# Editing a minibinder against a Yersinia FaeA-like protein

The target is a FaeA-like family protein from Yersinia.

Target sequence: MKPKDQRKEEVMGILEEHCHALKEQFNESPPPVINWPKTRELADKAQLDIYTARLVLMKLVDENRVKMSETKVMNSLRWFIAYPTEK

Starting binder sequence: SEEAAVRKALRQLRDTIEEMLPMIRERATPETVEPEREAQRIRREIIRLQRIAARGGAVGDLQRAIADLHRRMADVGRRSFEIMEAQKRAQQ

In silico complex, binder last:
């Protein structure tokens, strides 16, 4: 497996874990955008610098696996898993 | 259009460098002085290129500058990450 594909799946797994916990905490799906993970939080858990984490997350967005907030919320873009029926 | 793609790419680079700078500053040490200065130079260059793109600058030149910025940002990201990892080991 190529290192960049491995990083992508690691970030996806970390995000899924965060999103699962948030879904259990909130009655709405998706939870409020203010509660979605920040880029920095995902990068720290994945042991990646911010630049690399952003590239991986954007690739996941292009694959329709991850959703990016439309604007920065509290000075950071926010990330959440994409629902299976979203295009 | 290629012009719209260039403007979008510059916005994404700017969002990225603006997330990187606070992280570098939060953990500032003597070793992060140069990565921070380079990040600030990168941010200024992105803003300069955004002005050129808004005035209809040559797409080929802008695309080449964007590729160079990606390389420079990857380097800053790697250098700052290595410094932070070294700090974590020193605190053990």
């Amino acid at each position: 497996m190529k290192p960049k594909d491995q990083r992508k799946e690691e970030v996806m797994g970390i995000l899924e874990e965060h999103c699962h916990a948030l879904k259990e905490q909130f009655n709405e799906s998706p939870p409020p955008v203010i509660n979605w993970p920040k880029t920095r939080e995902l990068a720290d858990k994945a042991q990646l610098d911010i630049y690399t984490a952003r590239l991986v997350l954007m690739k996941l967005v292009d694959e329709n696996r991850v959703k990016m907030s439309e604007t920065k919320v509290m000075n950071s873009l926010r990330w959440f898993i994409a629902y299976p029926t979203e295009k | 259009s290629e012009e719209a793609a260039v403007r979008k790419a510059l916005r994404q680079l700017r969002d990225t460098i603006e997330e990187m700078l606070p992280m570098i500053r939060e953990r500032a040490t003597p070793e992060t002085v140069e990565p921070e200065r380079e990040a600030q130079r990168i941010r200024r260059e992105i803003i300069r290129l955004q002005r050129i793109a808004a005035r209809g600058g040559a797409v080929g030149d802008l695309q080449r500058a964007i590729a160079d910025l990606h390389r420079r940002m990857a380097d800053v990201g790697r250098r700052s990450f290595e410094i932070m990892e070294a700090q974590k080991r020193a605190q053990q």

Every structure and binding outcome here comes from computation, not from measurement.

## Around target R40 and Y51

Step 1 makes the binder edits Q12→N + M23→T, and predicted binding is stronger. Both sit on helix 1. Q12 only grazes target R54 and M58, whereas the shorter N12 hydrogen-bonds to R54. M23 rests on target I50, while T23 lies against target R40 and hydrogen-bonds to it. Either new polar contact could explain the gain, and both edits enter the working design.

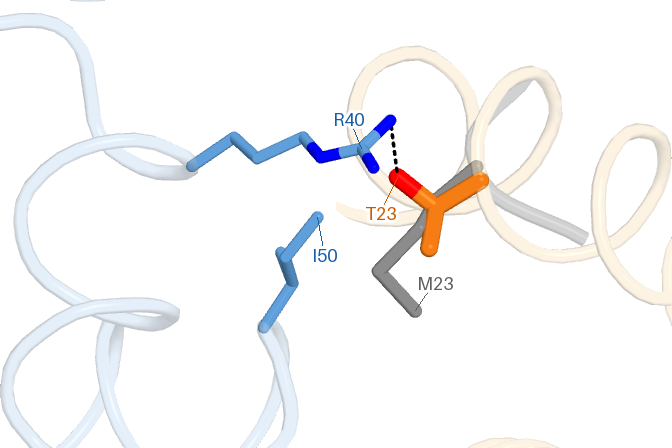
M23→T beside target R40 and I50, with the old side chain gray, the new one orange and target residues blue. These views use one predicted model apiece and draw its polar contacts as dashes; the discussion ignores those that don't recur across predictions.

Step 2, A74→I + G77→Q, gives much weaker predicted binding. On helix 3, A74 sits against target Y51 and G77 just reaches target D49. The variant cannot be placed reliably, so its contacts are unknown. Larger side chains may not fit where the helix runs so close to the target. Neither edit is kept.

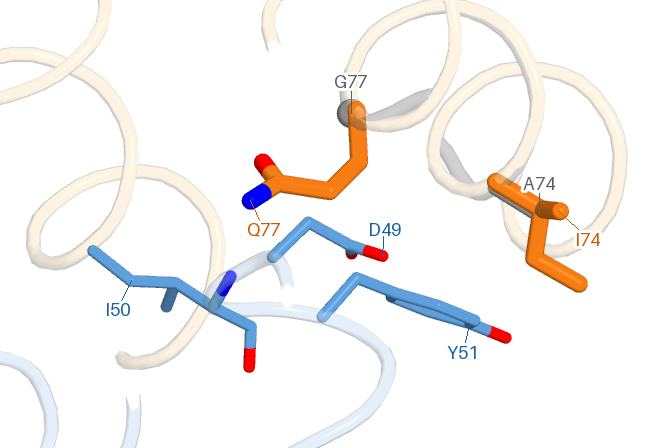
A74→I + G77→Q overlaid on the earlier pose, with target D49, I50 and Y51.

With M84→R in step 3, predicted binding is stronger. M84, on helix 3, has no steady partner, but R84 forms a salt bridge with target D44, apparently outweighing the like charge of nearby target R40. Elsewhere, binder N12 gains a backbone hydrogen bond to target R54, binder D15 meets target L77, and binder T23 loses its hydrogen bond to R40. The benefit may therefore be partly indirect. R84 joins the working design.

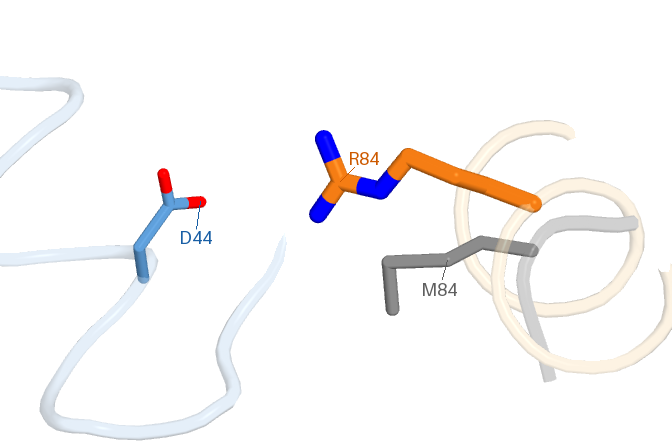
M84→R beside target D44.

Step 4 tries M73→R + R84→K, and predicted binding is far weaker. In the working design, M73 lies against target Y51 and R84 pairs with target D44; the variant has no dependable bound arrangement. Lysine preserves the charge at 84, so charging the nonpolar contact at 73 seems the likelier cause, though the edits are not separated. Both are dropped.

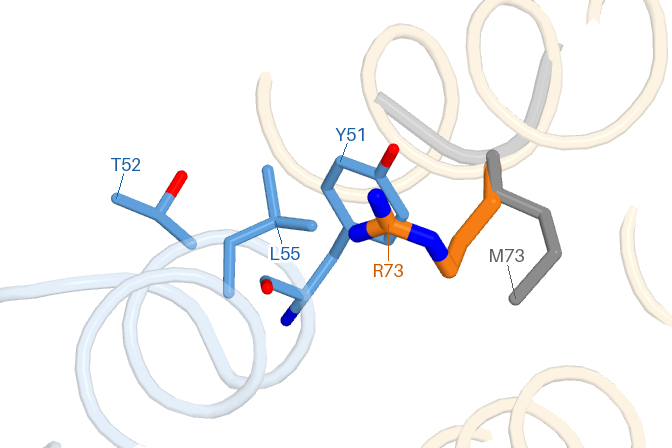
M73→R overlaid on the earlier pose, with target Y51, T52 and L55.

P22→D + E26→Y, in step 5, strengthens predicted binding. P22 has no stable target contact, while D22 takes over the salt bridge to target R40 from E26, and Y26 lies against that same arginine. Removing proline may also steady helix 1. Binder T23 now touches target I50, and binder R27 rests along R40 and pairs with target D44. Meanwhile, binder R84 leaves both D44 and R40, and binder D15 loses its packing against target K72. Neither edit can be credited alone, and both are carried forward.

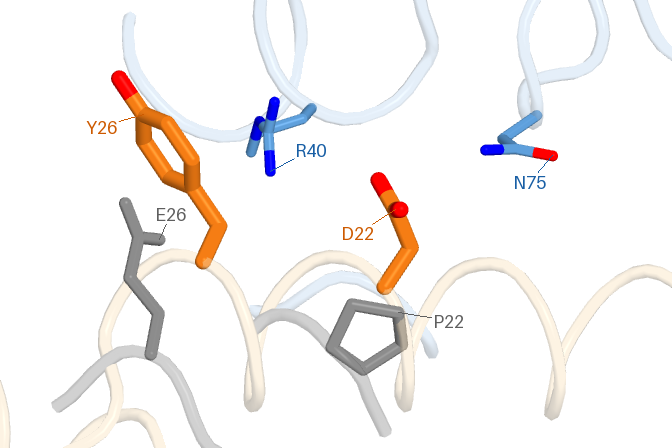
P22→D + E26→Y beside target R40 and N75.

## Binder E19, G77 and the flanking charges

Step 6 introduces E19→I + M20→I, and predicted binding becomes much weaker. E19, on helix 1, forms a salt bridge with target R54 and hydrogen-bonds to target T39, S76 and the backbone of L77. M20 nestles against target I50 and Y51. No trustworthy complex emerges for the variant. Isoleucine cannot supply glutamate's polar bonds, and its branched shape may also fit poorly at 20. The working design stands.

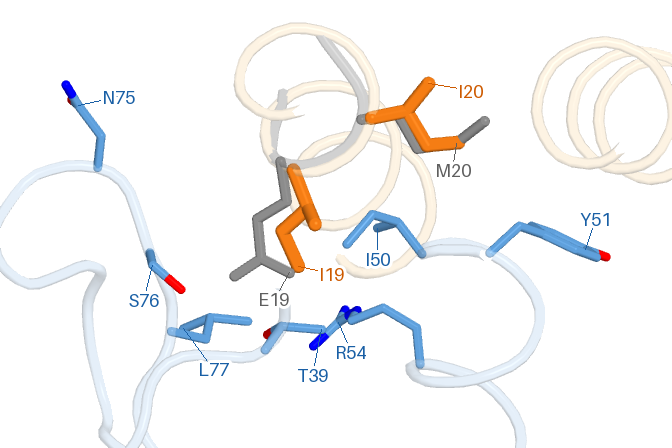
E19→I + M20→I overlaid on the earlier pose, with target T39, I50, Y51, R54 and S76.

In step 7, G77→D alone leaves predicted binding far weaker. Glycine brushes target D49, and with aspartate the binder's placement is uncertain. Repulsion between the two acids is plausible, but crowding would also fit the neutral glutamine of step 2. G77 stays.

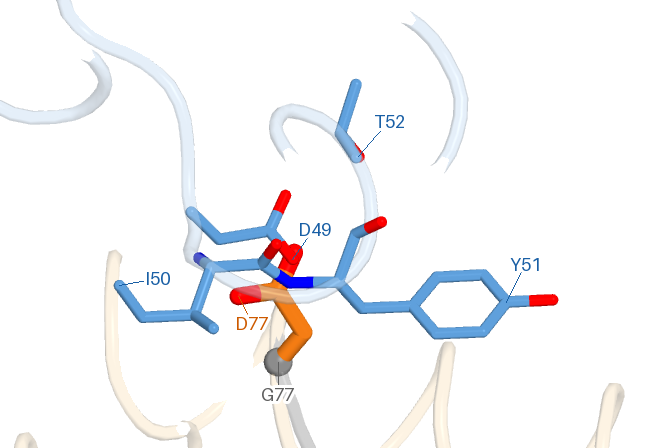
G77→D overlaid on the earlier pose, with target D49, I50, Y51 and T52.

Step 8 pairs E18→Q + Y26→W, and predicted binding is weaker. E18, on helix 1, has a salt bridge to target K72, which neutral Q18 scarcely reaches. W26 lies against target R40, as tyrosine does. The lost charge pair is the more visible explanation, although the larger ring may contribute. Neither is retained.

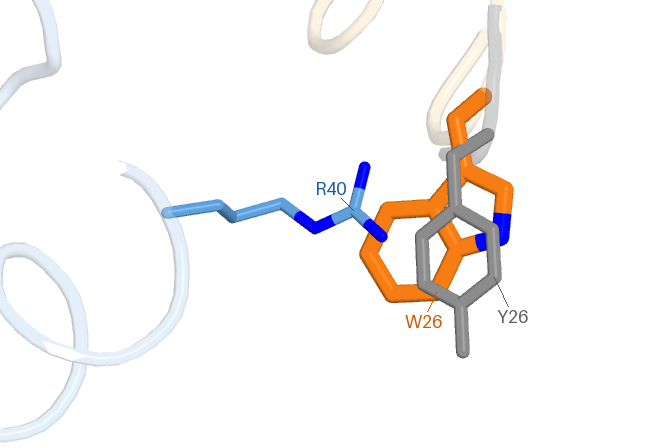
Y26→W beside target R40.

After R27→K + R78→K in step 9, predicted binding is weaker. R27 rests along target R40 despite their like charges and bridges to target D44, while K27 keeps only a faint contact with D44. At binder position 78, on helix 3, either residue merely skims target D49. This suggests that arginine's reach and flat end group matter at 27, beyond its charge. Both arginines remain.

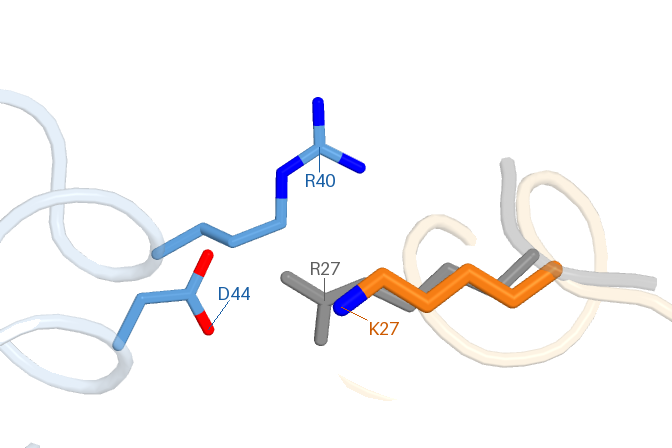
R27→K beside target R40 and D44.

## Target R54 and the K72 loop

Step 10 combines E19→Q + A74→Y, making predicted binding much weaker. The variant's contacts cannot be read with confidence. Glutamine can hydrogen-bond but lacks the charge that pairs E19 with target R54, and tyrosine adds a large ring where A74 meets target Y51. Either could be responsible, and both are discarded.

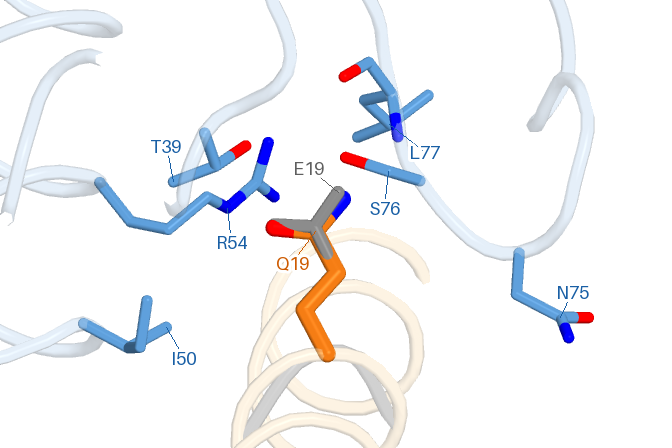
E19→Q overlaid on the earlier pose, with target T39, R54, S76 and L77.

For E19→R, the single edit of step 11, predicted binding is far weaker. The binder finds no convincing position on the target. A long, positive side chain would probably repel target R54, and it could not accept the hydrogen bonds that glutamate takes from target T39, S76 and L77. The working design keeps E19.

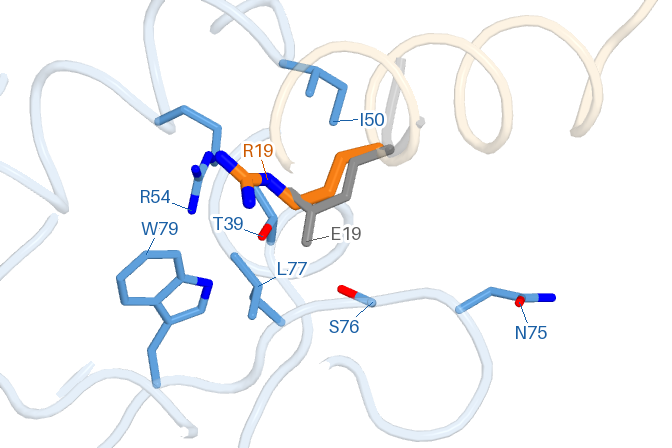
E19→R overlaid on the earlier pose, with target T39, R54, S76, L77 and W79.

Step 12 reverses two helix 1 charges with D15→R + E18→R, and predicted binding is much weaker. Beforehand, D15 leans on target L77 and E18 pairs with target K72; afterwards, the complex is too uncertain to interpret. Positive side chains likely suit this stretch poorly, given the nearby target K72 and R54. The pair is set aside.

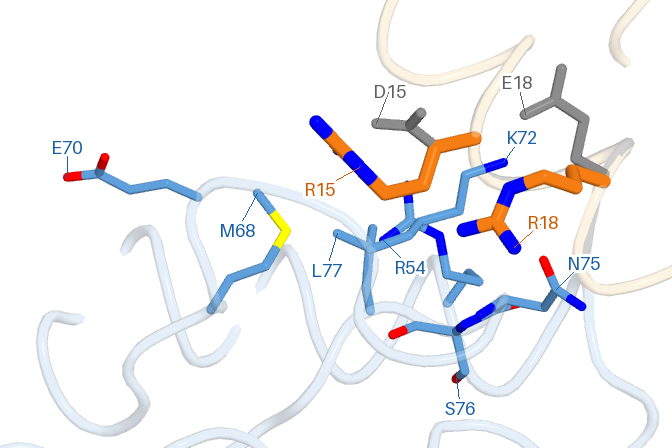
D15→R + E18→R overlaid on the earlier pose, with target R54, E70, K72 and L77.

E19→D, in step 13, yields far weaker predicted binding. D19 retains the salt bridge to target R54 but loses the hydrogen bonds to target T39, S76 and the L77 backbone, along with the packing against S76. Binder N12 also loses its backbone hydrogen bond to R54. Aspartate is one methylene shorter, so charge alone appears insufficient without the reach to those other partners. E19 stays in place.

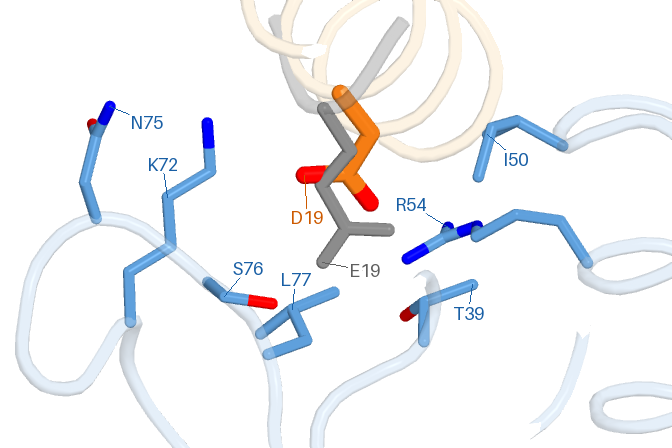
E19→D beside target T39, R54, S76 and L77.

## The target stretch from Q47 to Y51

Step 14 applies T16→G + G77→M, and predicted binding is much weaker. T16, on helix 1, touches target Y51 and R54 and hydrogen-bonds to the latter, while G77 lies near target D49. The variant lacks a reliable docking geometry. Glycine removes the side chain at 16 and may loosen the helix, and methionine may crowd position 77, consistent with the other replacements there. Neither is adopted.

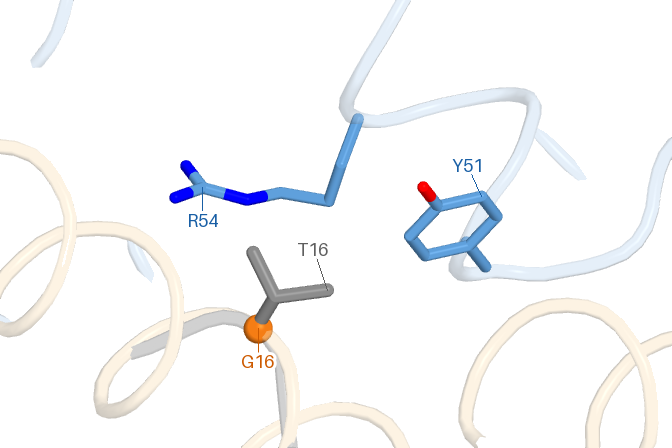
T16→G overlaid on the earlier pose, with target Y51 and R54.

With E18→T + F81→H in step 15, predicted binding is weaker. T18 keeps only a marginal contact with target K72 in place of the salt bridge. On helix 3, H81 covers target Q47, L48 and D49 as F81 does, so the contacts show no clear cost there. The result echoes step 8, though neither step isolates position 18. The working design is unchanged.

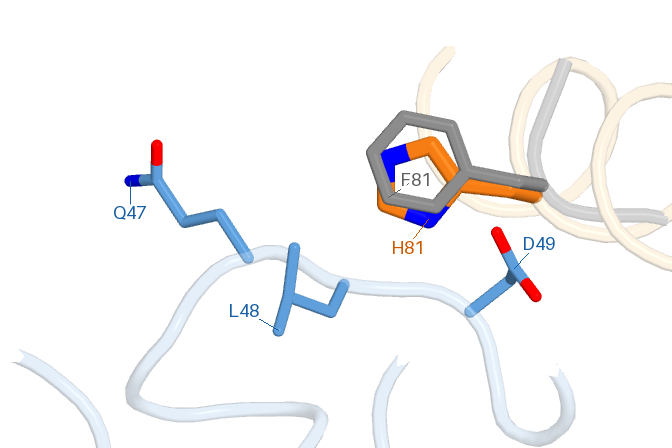
F81→H beside target Q47, L48 and D49.

Step 16 tests E19→Q + F81→R, and predicted binding comes out far weaker. No credible bound structure is available to show new contacts. Glutamine again removes the charge facing target R54, and arginine replaces the ring that lies over target Q47, L48 and D49. The other results at 19 suggest that the first edit could suffice, leaving the effect of R81 unresolved. Both are dropped.

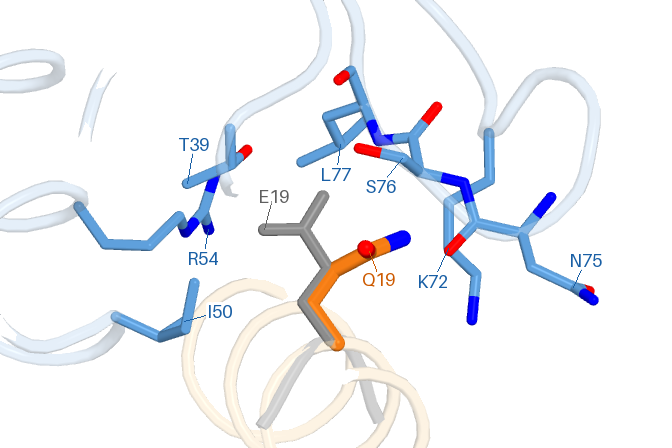
E19→Q overlaid on the earlier pose, with target T39, R54, K72, S76 and L77.

## The whole interface

The best design overall is the working design from step 5, carrying Q12→N + P22→D + M23→T + E26→Y + M84→R. Its predicted binding is much stronger than that of the start, and its interface is modelled with confidence.

Final binder sequence: SEEAAVRKALRNLRDTIEEMLDTIRYRATPETVEPEREAQRIRREIIRLQRIAARGGAVGDLQRAIADLHRRMADVGRRSFEIREAQKRAQQ

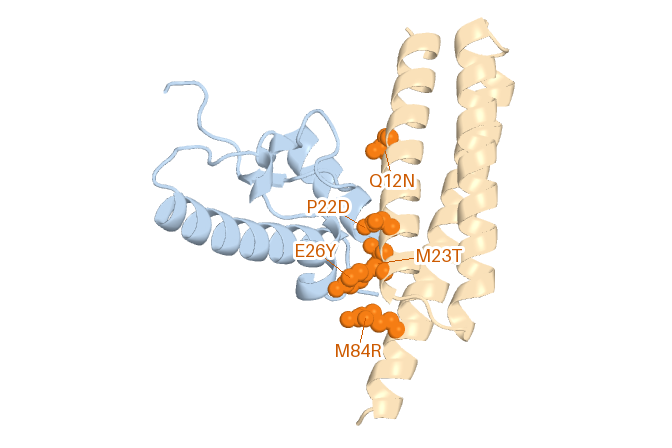
The final complex, with the target pale blue, the binder pale orange and side chains that differ from the start as orange spheres.

The predictions favor a binder whose helix 1 presents acids to the target's basic residues. The clearest preference is glutamate at 19, with both the charge for target R54 and the length to reach target T39, S76 and the L77 backbone. Binder E18 pairs with target K72, and binder N12 and T16 add hydrogen bonds to R54. Around target R40, the favored combination is an acid at 22, a small polar residue at 23, an aromatic ring at 26 and an arginine at 27 that reaches target D44. Apart from E19, these preferences rest on paired edits.

On helix 3, the predictions favor nonpolar M73 and small A74 against target Y51, which also contacts binder M20 and hydrogen-bonds to binder H70. Glycine suits position 77, and phenylalanine at 81 covers target Q47 to D49. Arginine at 84 helps predicted binding when introduced, although its salt bridge is absent from the final model.

The predictions argue against shortening E19 or changing its charge, and against an acid at 77. With less certainty, they also disfavor bulk at 74 or 77, positive charge at 15, 18 or 73, loss of the acid at 18, glycine at 16 and lysine at 27.